A minibinder against the ascorbate-specific PTS system EIIA component

The starting design was a helical minibinder of 63 residues that laid its second and third helices against the ascorbate-specific PTS system EIIA component from Negativicutes. Every structure and outcome described here is a computed prediction, not a laboratory measurement.

Target sequence: MFKELIAKQRVVFADGFDHWEDAIRAAAQPLLRDGAIEESYIDDMIASVNKFGPYIVIAPDVAMPHAQGGNGVKETSISFMKVNRPVSFSASSEHDARLLFVLASIDSNSHLDMLQALVAAISDDNILAQLPNTTCVADLQKMFA

Starting binder sequence: MSELEIAIELLEELAKKSPRFKRIPEFQIKQLEKVKESGIPEEYIKMYSEVVEAMFENYKKNQ

Modelled complex:
Amino acid sequence: MFKELIAKQRVVFADGFDHWEDAIRAAAQPLLRDGAIEESYIDDMIASVNKFGPYIVIAPDVAMPHAQGGNGVKETSISFMKVNRPVSFSASSEHDARLLFVLASIDSNSHLDMLQALVAAISDDNILAQLPNTTCVADLQKMFA
Amino acid sequence: MSELEIAIELLEELAKKSPRFKRIPEFQIKQLEKVKESGIPEEYIKMYSEVVEAMFENYKKNQ
């Protein structure tokens, strides 16, 4: 997963955001740049959080912004962002996250394959402990060499 | 048994069977219990079911 993200330049590093909406928009920019998603998909991800609450925080320190239905998705794709200052998705600090994985899928099969790869990555304690310490692509390249 | 209760039971089973993965299912159980108190939209249940399926597939690959 991470080797592919690095090769496709779908990795973002940021210092912080005052608003989680801006964090989601920033994390999605490589996919928007590549034409993998349209602006409407970013709007749908933000609307999903407003509608359902911070459900996208799937593990401590990990958020998985996505929207149902693939509206505005042209290519099944992932991007990754590490934020130095945790992004707050609610008033509760349990919804703070430094690791954001934007997921976009065109169908259910490719969606499940992406989820399996993400779960494998964040379930490895060594990976999850080291990712928050990364500040640039070279750090990721060293982790996944 | 409701879909929510089934998802919680599967997450509890995952946490017991794979200590390396327990952080994720334990967090998700807490979130599902909070949503249970306020009602559960269909899209929320669908998302958690897909994550649970991904966790089972990852667990099987590491057997």

On binder helix 2, F27 rested on the target loop from V57 to P60, while Q31 and K34 made polar contacts with target E94. Binder P41, Y44 and M47 covered a patch that included target F52, Y55, M64 and H66, and the far end of helix 3 followed the target helix bearing H111, L115 and V119. Below, residues belong to the binder unless assigned to the target. Each variant was made from, and compared with, the best design so far, called the working design.

Predicted engagement of the target by the Y48M variant persisted essentially unchanged. The tyrosine, on helix 3, had only grazed target Y55 and V57, so there may have been little to lose at this stage. The methionine variant could not be placed reliably, and Y48 stayed.

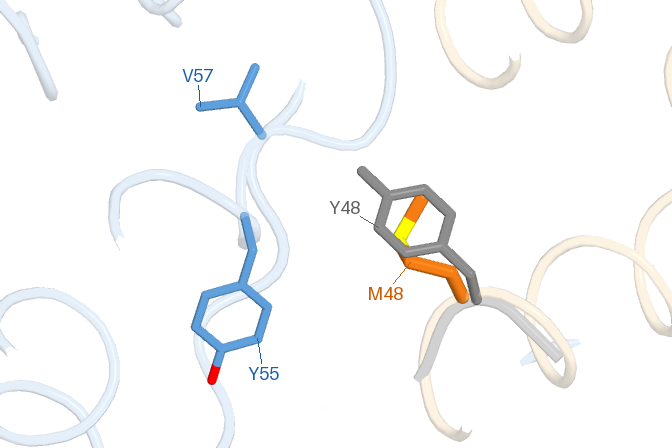
Y48M is shown near target Y55 and V57, with the old side chain gray, the new one orange and target residues blue. In every panel, a dashed line is a polar contact in that particular model; some don't hold up in repeat predictions, and the text doesn't count them.

Q28F was worth a look, because it did not move predicted binding. On helix 2, phenylalanine packed against target I58, which glutamine had merely brushed, and E43 gained target Y55, but I24 lost target A59. The extra nonpolar contact brought no net benefit and was not kept.

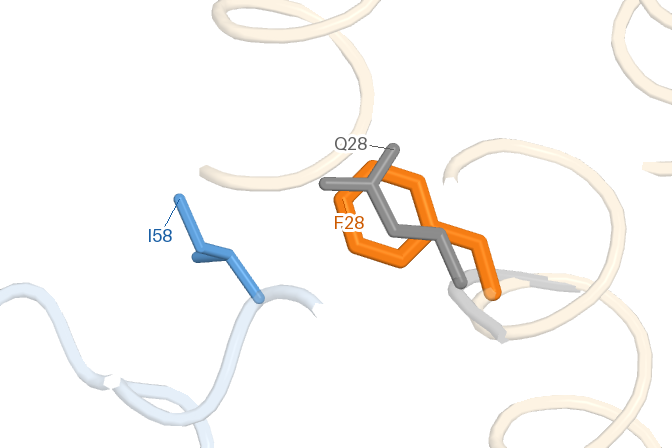
Q28F is shown beside target I58.

With F27Y/M47T on the binder, predicted affinity increased relative to the working design. Y27 kept the ring's packing along target V57 to P60 and added a hydrogen bond to the backbone of target E94. The shorter T47 gave up target M64 but still touched target Y55 and H66, now hydrogen bonding to the histidine. Y48 and V51 also settled against target I58. Each new hydroxyl plausibly suited a site that mixes nonpolar surface with polar partners, but neither substitution can be credited alone. Both were carried forward.

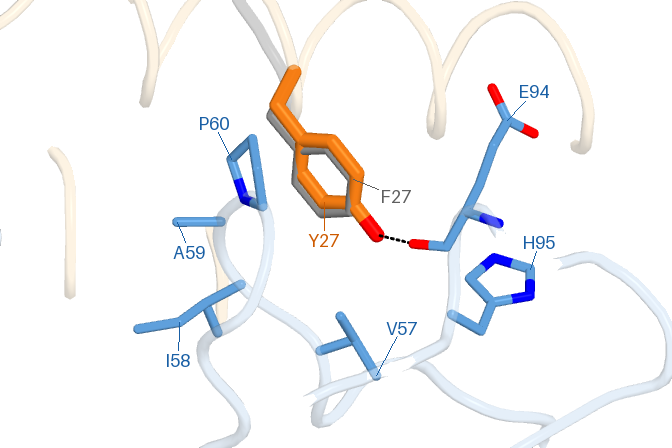
F27Y is shown with target V57 to P60, E94 and H95.

There was reason to expect that Y44L made binding weaker. Leucine, early in helix 3, packed against target Y55 just as tyrosine had, so the contacts did not explain the loss. A broad ring may simply fit that aromatic neighborhood better. Y44 was retained.

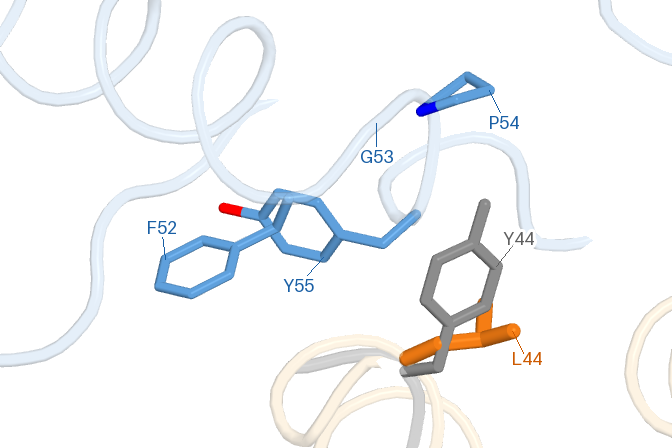
Y44L is shown beside the target stretch from F52 to Y55.

V35I, for its part, improved predicted affinity. Valine on helix 2 had made no lasting contact, whereas isoleucine, one carbon larger, reached target Y55. I40 also came against target F52 and Y55, and Y44 against target F52. In exchange, F21, I24 and E43 left target S123, I122 and F52, respectively. Fuller nonpolar cover for the target's aromatic rings probably outweighed those losses, and I35 joined the working design.

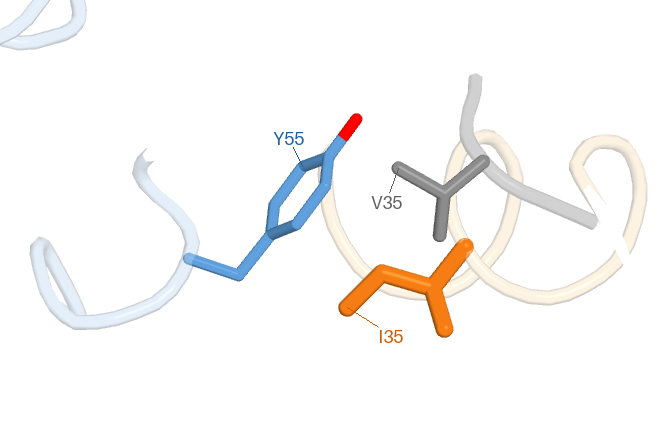
V35I is shown near target Y55, with the old binder laid onto the new pose.

Relative to the working design, Y48R made the modelled interaction much weaker. By now Y48 lay against target I58 and M64. The arginine variant gave no trustworthy pose, but a charge would be expected to sit poorly on that nonpolar patch. The methionine tolerated earlier was uncharged, and was tried before this packing had formed. Arginine was rejected.

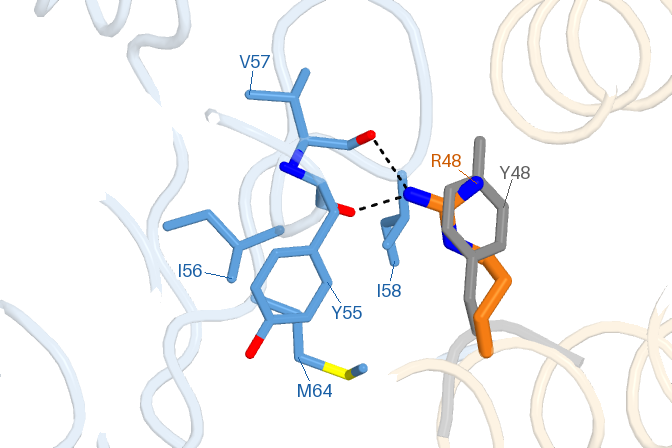
Y48R is shown with target Y55 to I58 and M64.

Predicted engagement by the Y27H/E43R variant waned sharply. Y27 had supplied both loop packing and the bond to the backbone of target E94, while E43 on helix 3 only skimmed target Q68. That made the smaller, more polar histidine the likelier cause, although paired substitutions and an uncertain pose left the question open. Neither was kept.

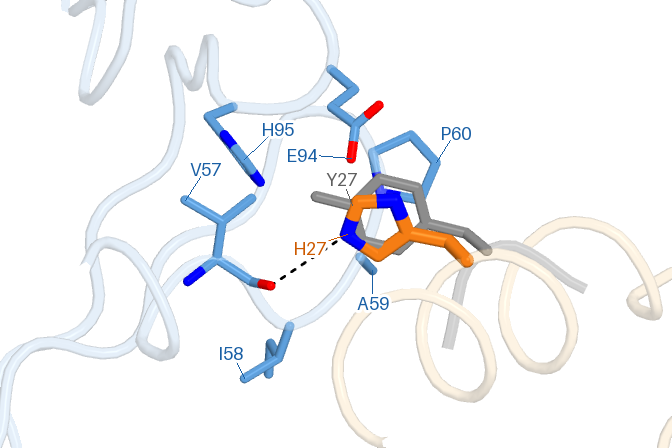
Y27H is shown against target V57 to P60, E94 and H95.

K34L deserved attention, because it greatly impaired predicted binding. Lysine on helix 2 had formed a salt bridge with target E94, and leucine found no stable partner. Q31 also lost its hydrogen bond to that glutamate and turned to the backbone of target P54 and V57. The positive charge seemed to hold this polar cluster in place, and K34 stayed.

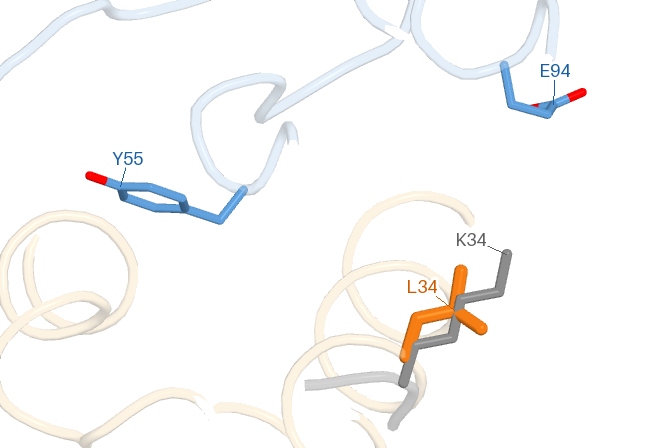
K34L is shown with target Y55 and E94.

With F21K on the binder, computed affinity rose above that of the working design. The phenylalanine, in a loop, had leaned on target D125, whereas lysine lay only loosely near target S123 and D125. Farther away, Y44 gained target Y55 and Q68, and T47 lost a hydrogen bond to target Q68. Lysine may suit an acidic, polar edge better than a hydrophobic ring does, although no salt bridge appeared. K21 was carried forward.

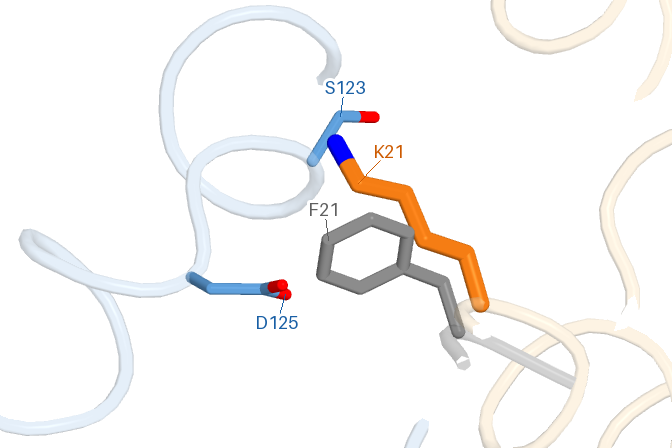
F21K is shown near target S123 and D125.

Y48W could be expected to make binding weaker. Tryptophan kept target I58 and hydrogen bonded to the backbone of target Y55, but let go of target M64. Although E43 gained packing, I35 and I40 lost their hold on the target's aromatic patch. The bulkier ring apparently made its new bond at its neighbors' expense, and it was not adopted.

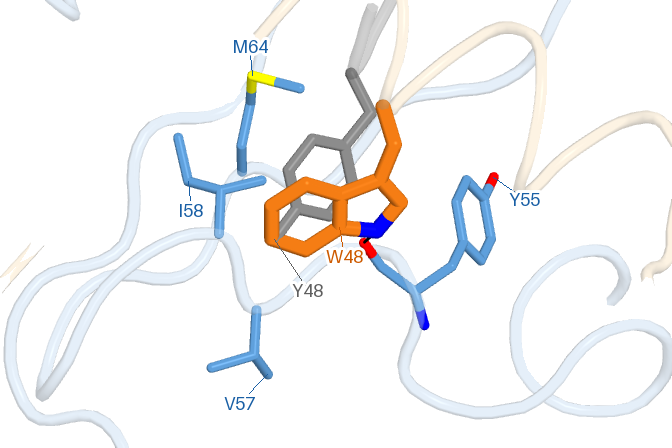
Y48W is shown among target Y55, V57, I58 and M64.

As for Y27I, it severely weakened predicted affinity. Where tyrosine had spanned target V57 to P60 and bonded to the backbone of target E94, isoleucine reached only target P60. Q31 lost its bond to target E94 as well. A short, branched side chain presumably could replace neither the ring's flat surface nor its polar tip, so Y27 remained.

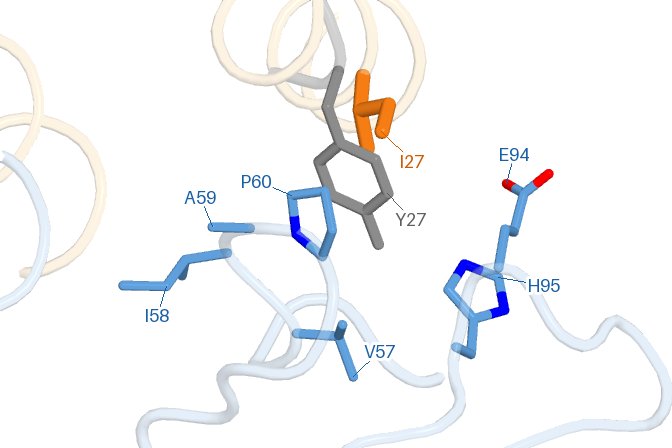
Y27I is shown with target V57 to P60, E94 and H95.

Compared with the working design, E50V made the predicted interaction far weaker. Valine on helix 3 preserved the packing against target L115 but could not reproduce glutamate's hydrogen bond to target H111, and Y44 and Y48 shed contacts too. This suggested that the histidine needed a polar partner, and E50 was retained.

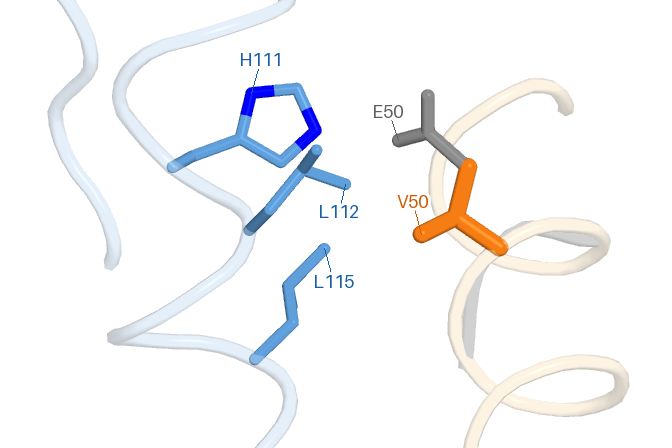
E50V is shown beside target H111, L112 and L115.

Modelled engagement by the K34Q/E43K variant waned. Glutamine lost the salt bridge to target E94, while position 43 scarcely reached target Q68 with either side chain. Y44 also slipped from target S48 and Y55. The result agreed with K34L in pointing to a need for charge at position 34, though E43K may have contributed. The pair was dropped.

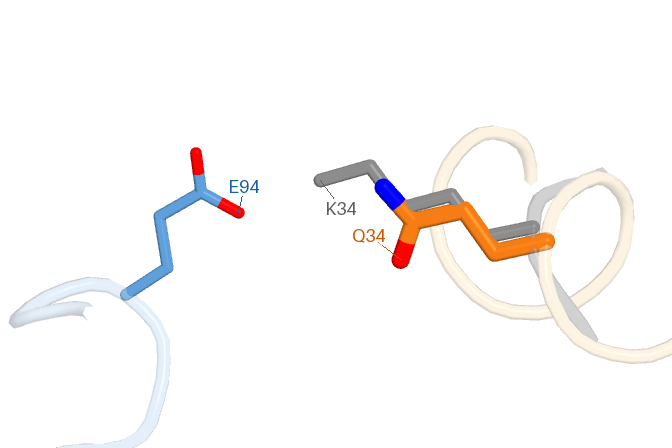
K34Q is shown near target E94.

A54L was instructive, because it left predicted binding about where it was. Alanine on helix 3 had touched target V119, and leucine extended that contact to target L115 and Q116, with V51 also reaching target V119. There seemed to be room for a larger side chain but no reward for filling it, so A54 stayed.

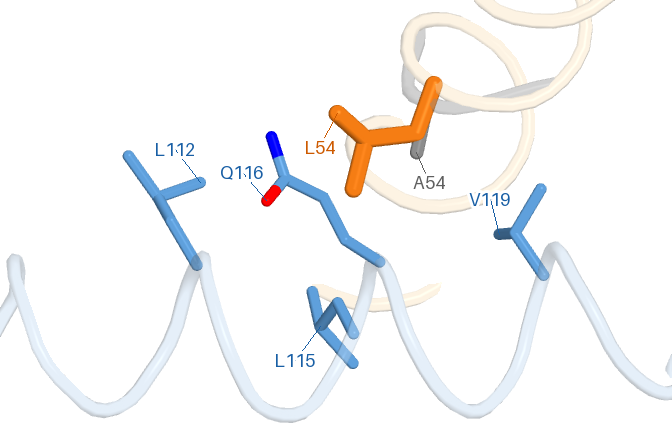
A54L is shown with target L112, L115, Q116 and V119.

With E43K/E57I on the binder, predicted affinity fell below that of the working design. Both helix 3 positions were peripheral: K43 grazed target Q68 as glutamate had, and I57 just reached target Q116 where E57 had no regular partner. Elsewhere, P41, Y44 and Y48 lost target F52, S48 and M64, respectively. The harm may have been indirect and could not be assigned to either substitution. Both glutamates were kept.

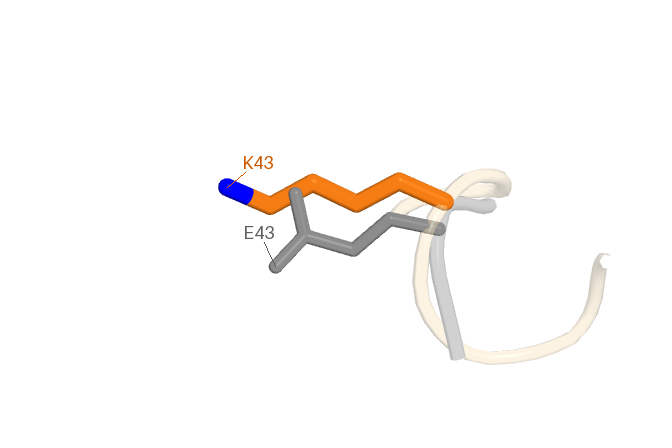
E43K is shown with no target residue close enough to be drawn.

There were grounds to expect that T47A made binding much weaker. In the working design, threonine on helix 3 nestled among target M64, H66 and L115. Alanine lost that packing and only brushed target Y55, while Y48 and E50 came away from target M64 and L115, respectively. A lone methyl group probably left the site underfilled, and T47 stayed.

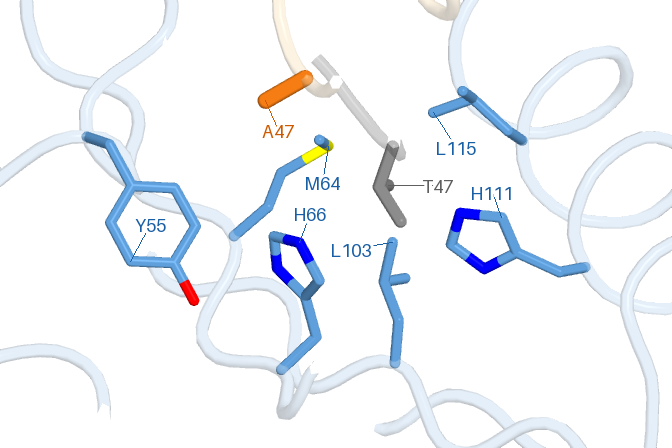
T47A is shown among target Y55, M64, H66, L103, H111 and L115.

P41I, in turn, greatly weakened predicted affinity. Proline, in the loop before helix 3, had rested on target F52, whereas isoleucine made no consistent contact. Distant contacts shifted too: R23 bonded to the backbone of target P60 and I122, while Y27 lost its packing and Q31 its hydrogen bond with target E94. Proline's rigidity may have helped position both helices, and it was retained.

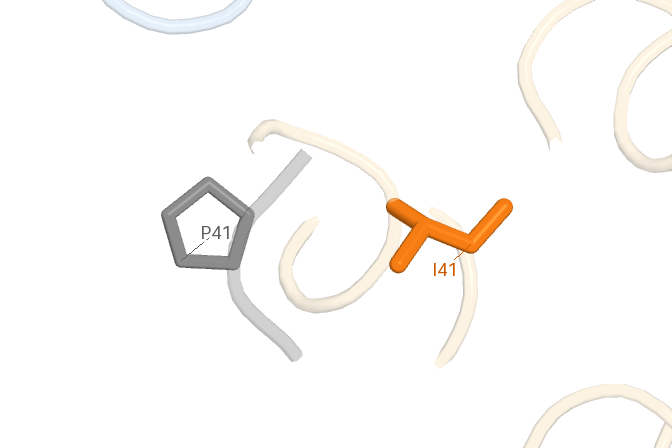
P41I is shown with the old binder laid onto the new pose and no target residue near enough to be drawn.

Relative to the working design, T47V made the computed interaction neither stronger nor weaker. Valine, nearly threonine's shape without the hydroxyl, kept target M64 and H66 but not target L115, amid mixed gains and losses elsewhere. Taken with T47A, this suggested that filling the site mattered more than offering a hydrogen bond. The working design kept threonine.

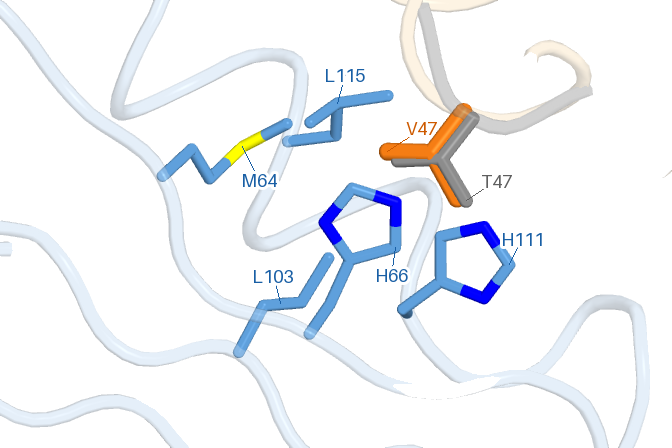
T47V is shown among target M64, H66, L103, H111 and L115.

Predicted engagement by the Q28Y variant fell steeply. Q28 on helix 2 had by now acquired a hydrogen bond to the backbone of target I58, and the tyrosine variant yielded no dependable pose. Phenylalanine had been tolerated before that bond existed, so the position may have become more demanding as the interface changed, though tyrosine's hydroxyl could also have mattered. Q28 was kept.

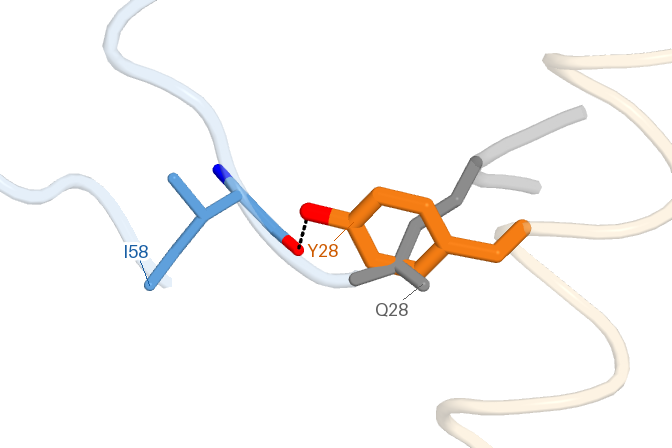
Q28Y is shown beside target I58.

The best design overall carried F21K/F27Y/V35I/M47T. It was predicted to bind far better than the starting design, and its interface was modelled with confidence.

Final binder sequence: MSELEIAIELLEELAKKSPRKKRIPEYQIKQLEKIKESGIPEEYIKTYSEVVEAMFENYKKNQ

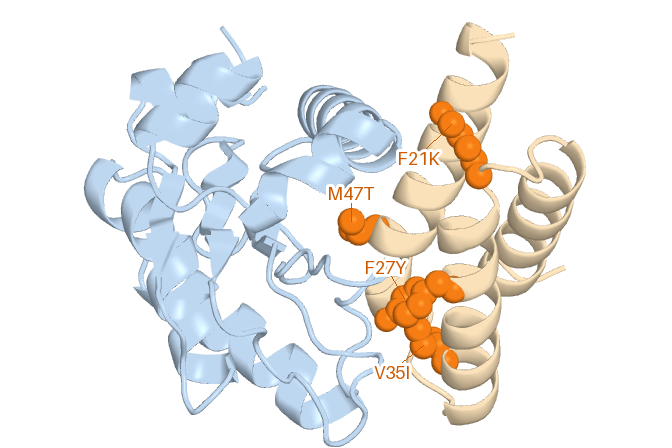
The whole final complex is shown with the target pale blue, the binder pale orange and the side chains changed by F21K/F27Y/V35I/M47T as orange spheres.

On helix 2, the predictions favored a tyrosine at position 27 to lie along target V57 to P60 and reach the backbone of target E94. It was supported by hydrogen-bonding glutamines at 28 and 31 and a positive charge at 34. Target F52 and Y55 were best covered by isoleucines at 35 and 40, proline at 41 and an aromatic ring at 44. Further along helix 3, the preference was for a small branched residue, threonine or valine, at 47, tyrosine at 48 against target I58 and M64, and glutamate at 50 facing target H111. At the edges, lysine was favored over phenylalanine at 21, while 54 accepted alanine or leucine.

The predictions argued against removing the polar partners of target E94 and H111, replacing the rings at 27, 41 or 44 with branched aliphatic side chains, shrinking 47 to alanine, or placing arginine or tryptophan at 48 or tyrosine at 28. Every variant with a positive charge at 43 also fared worse, though that change was never tried alone. Overall, they favored side chains that matched the local shape and chemistry of the target while leaving these central contacts in place.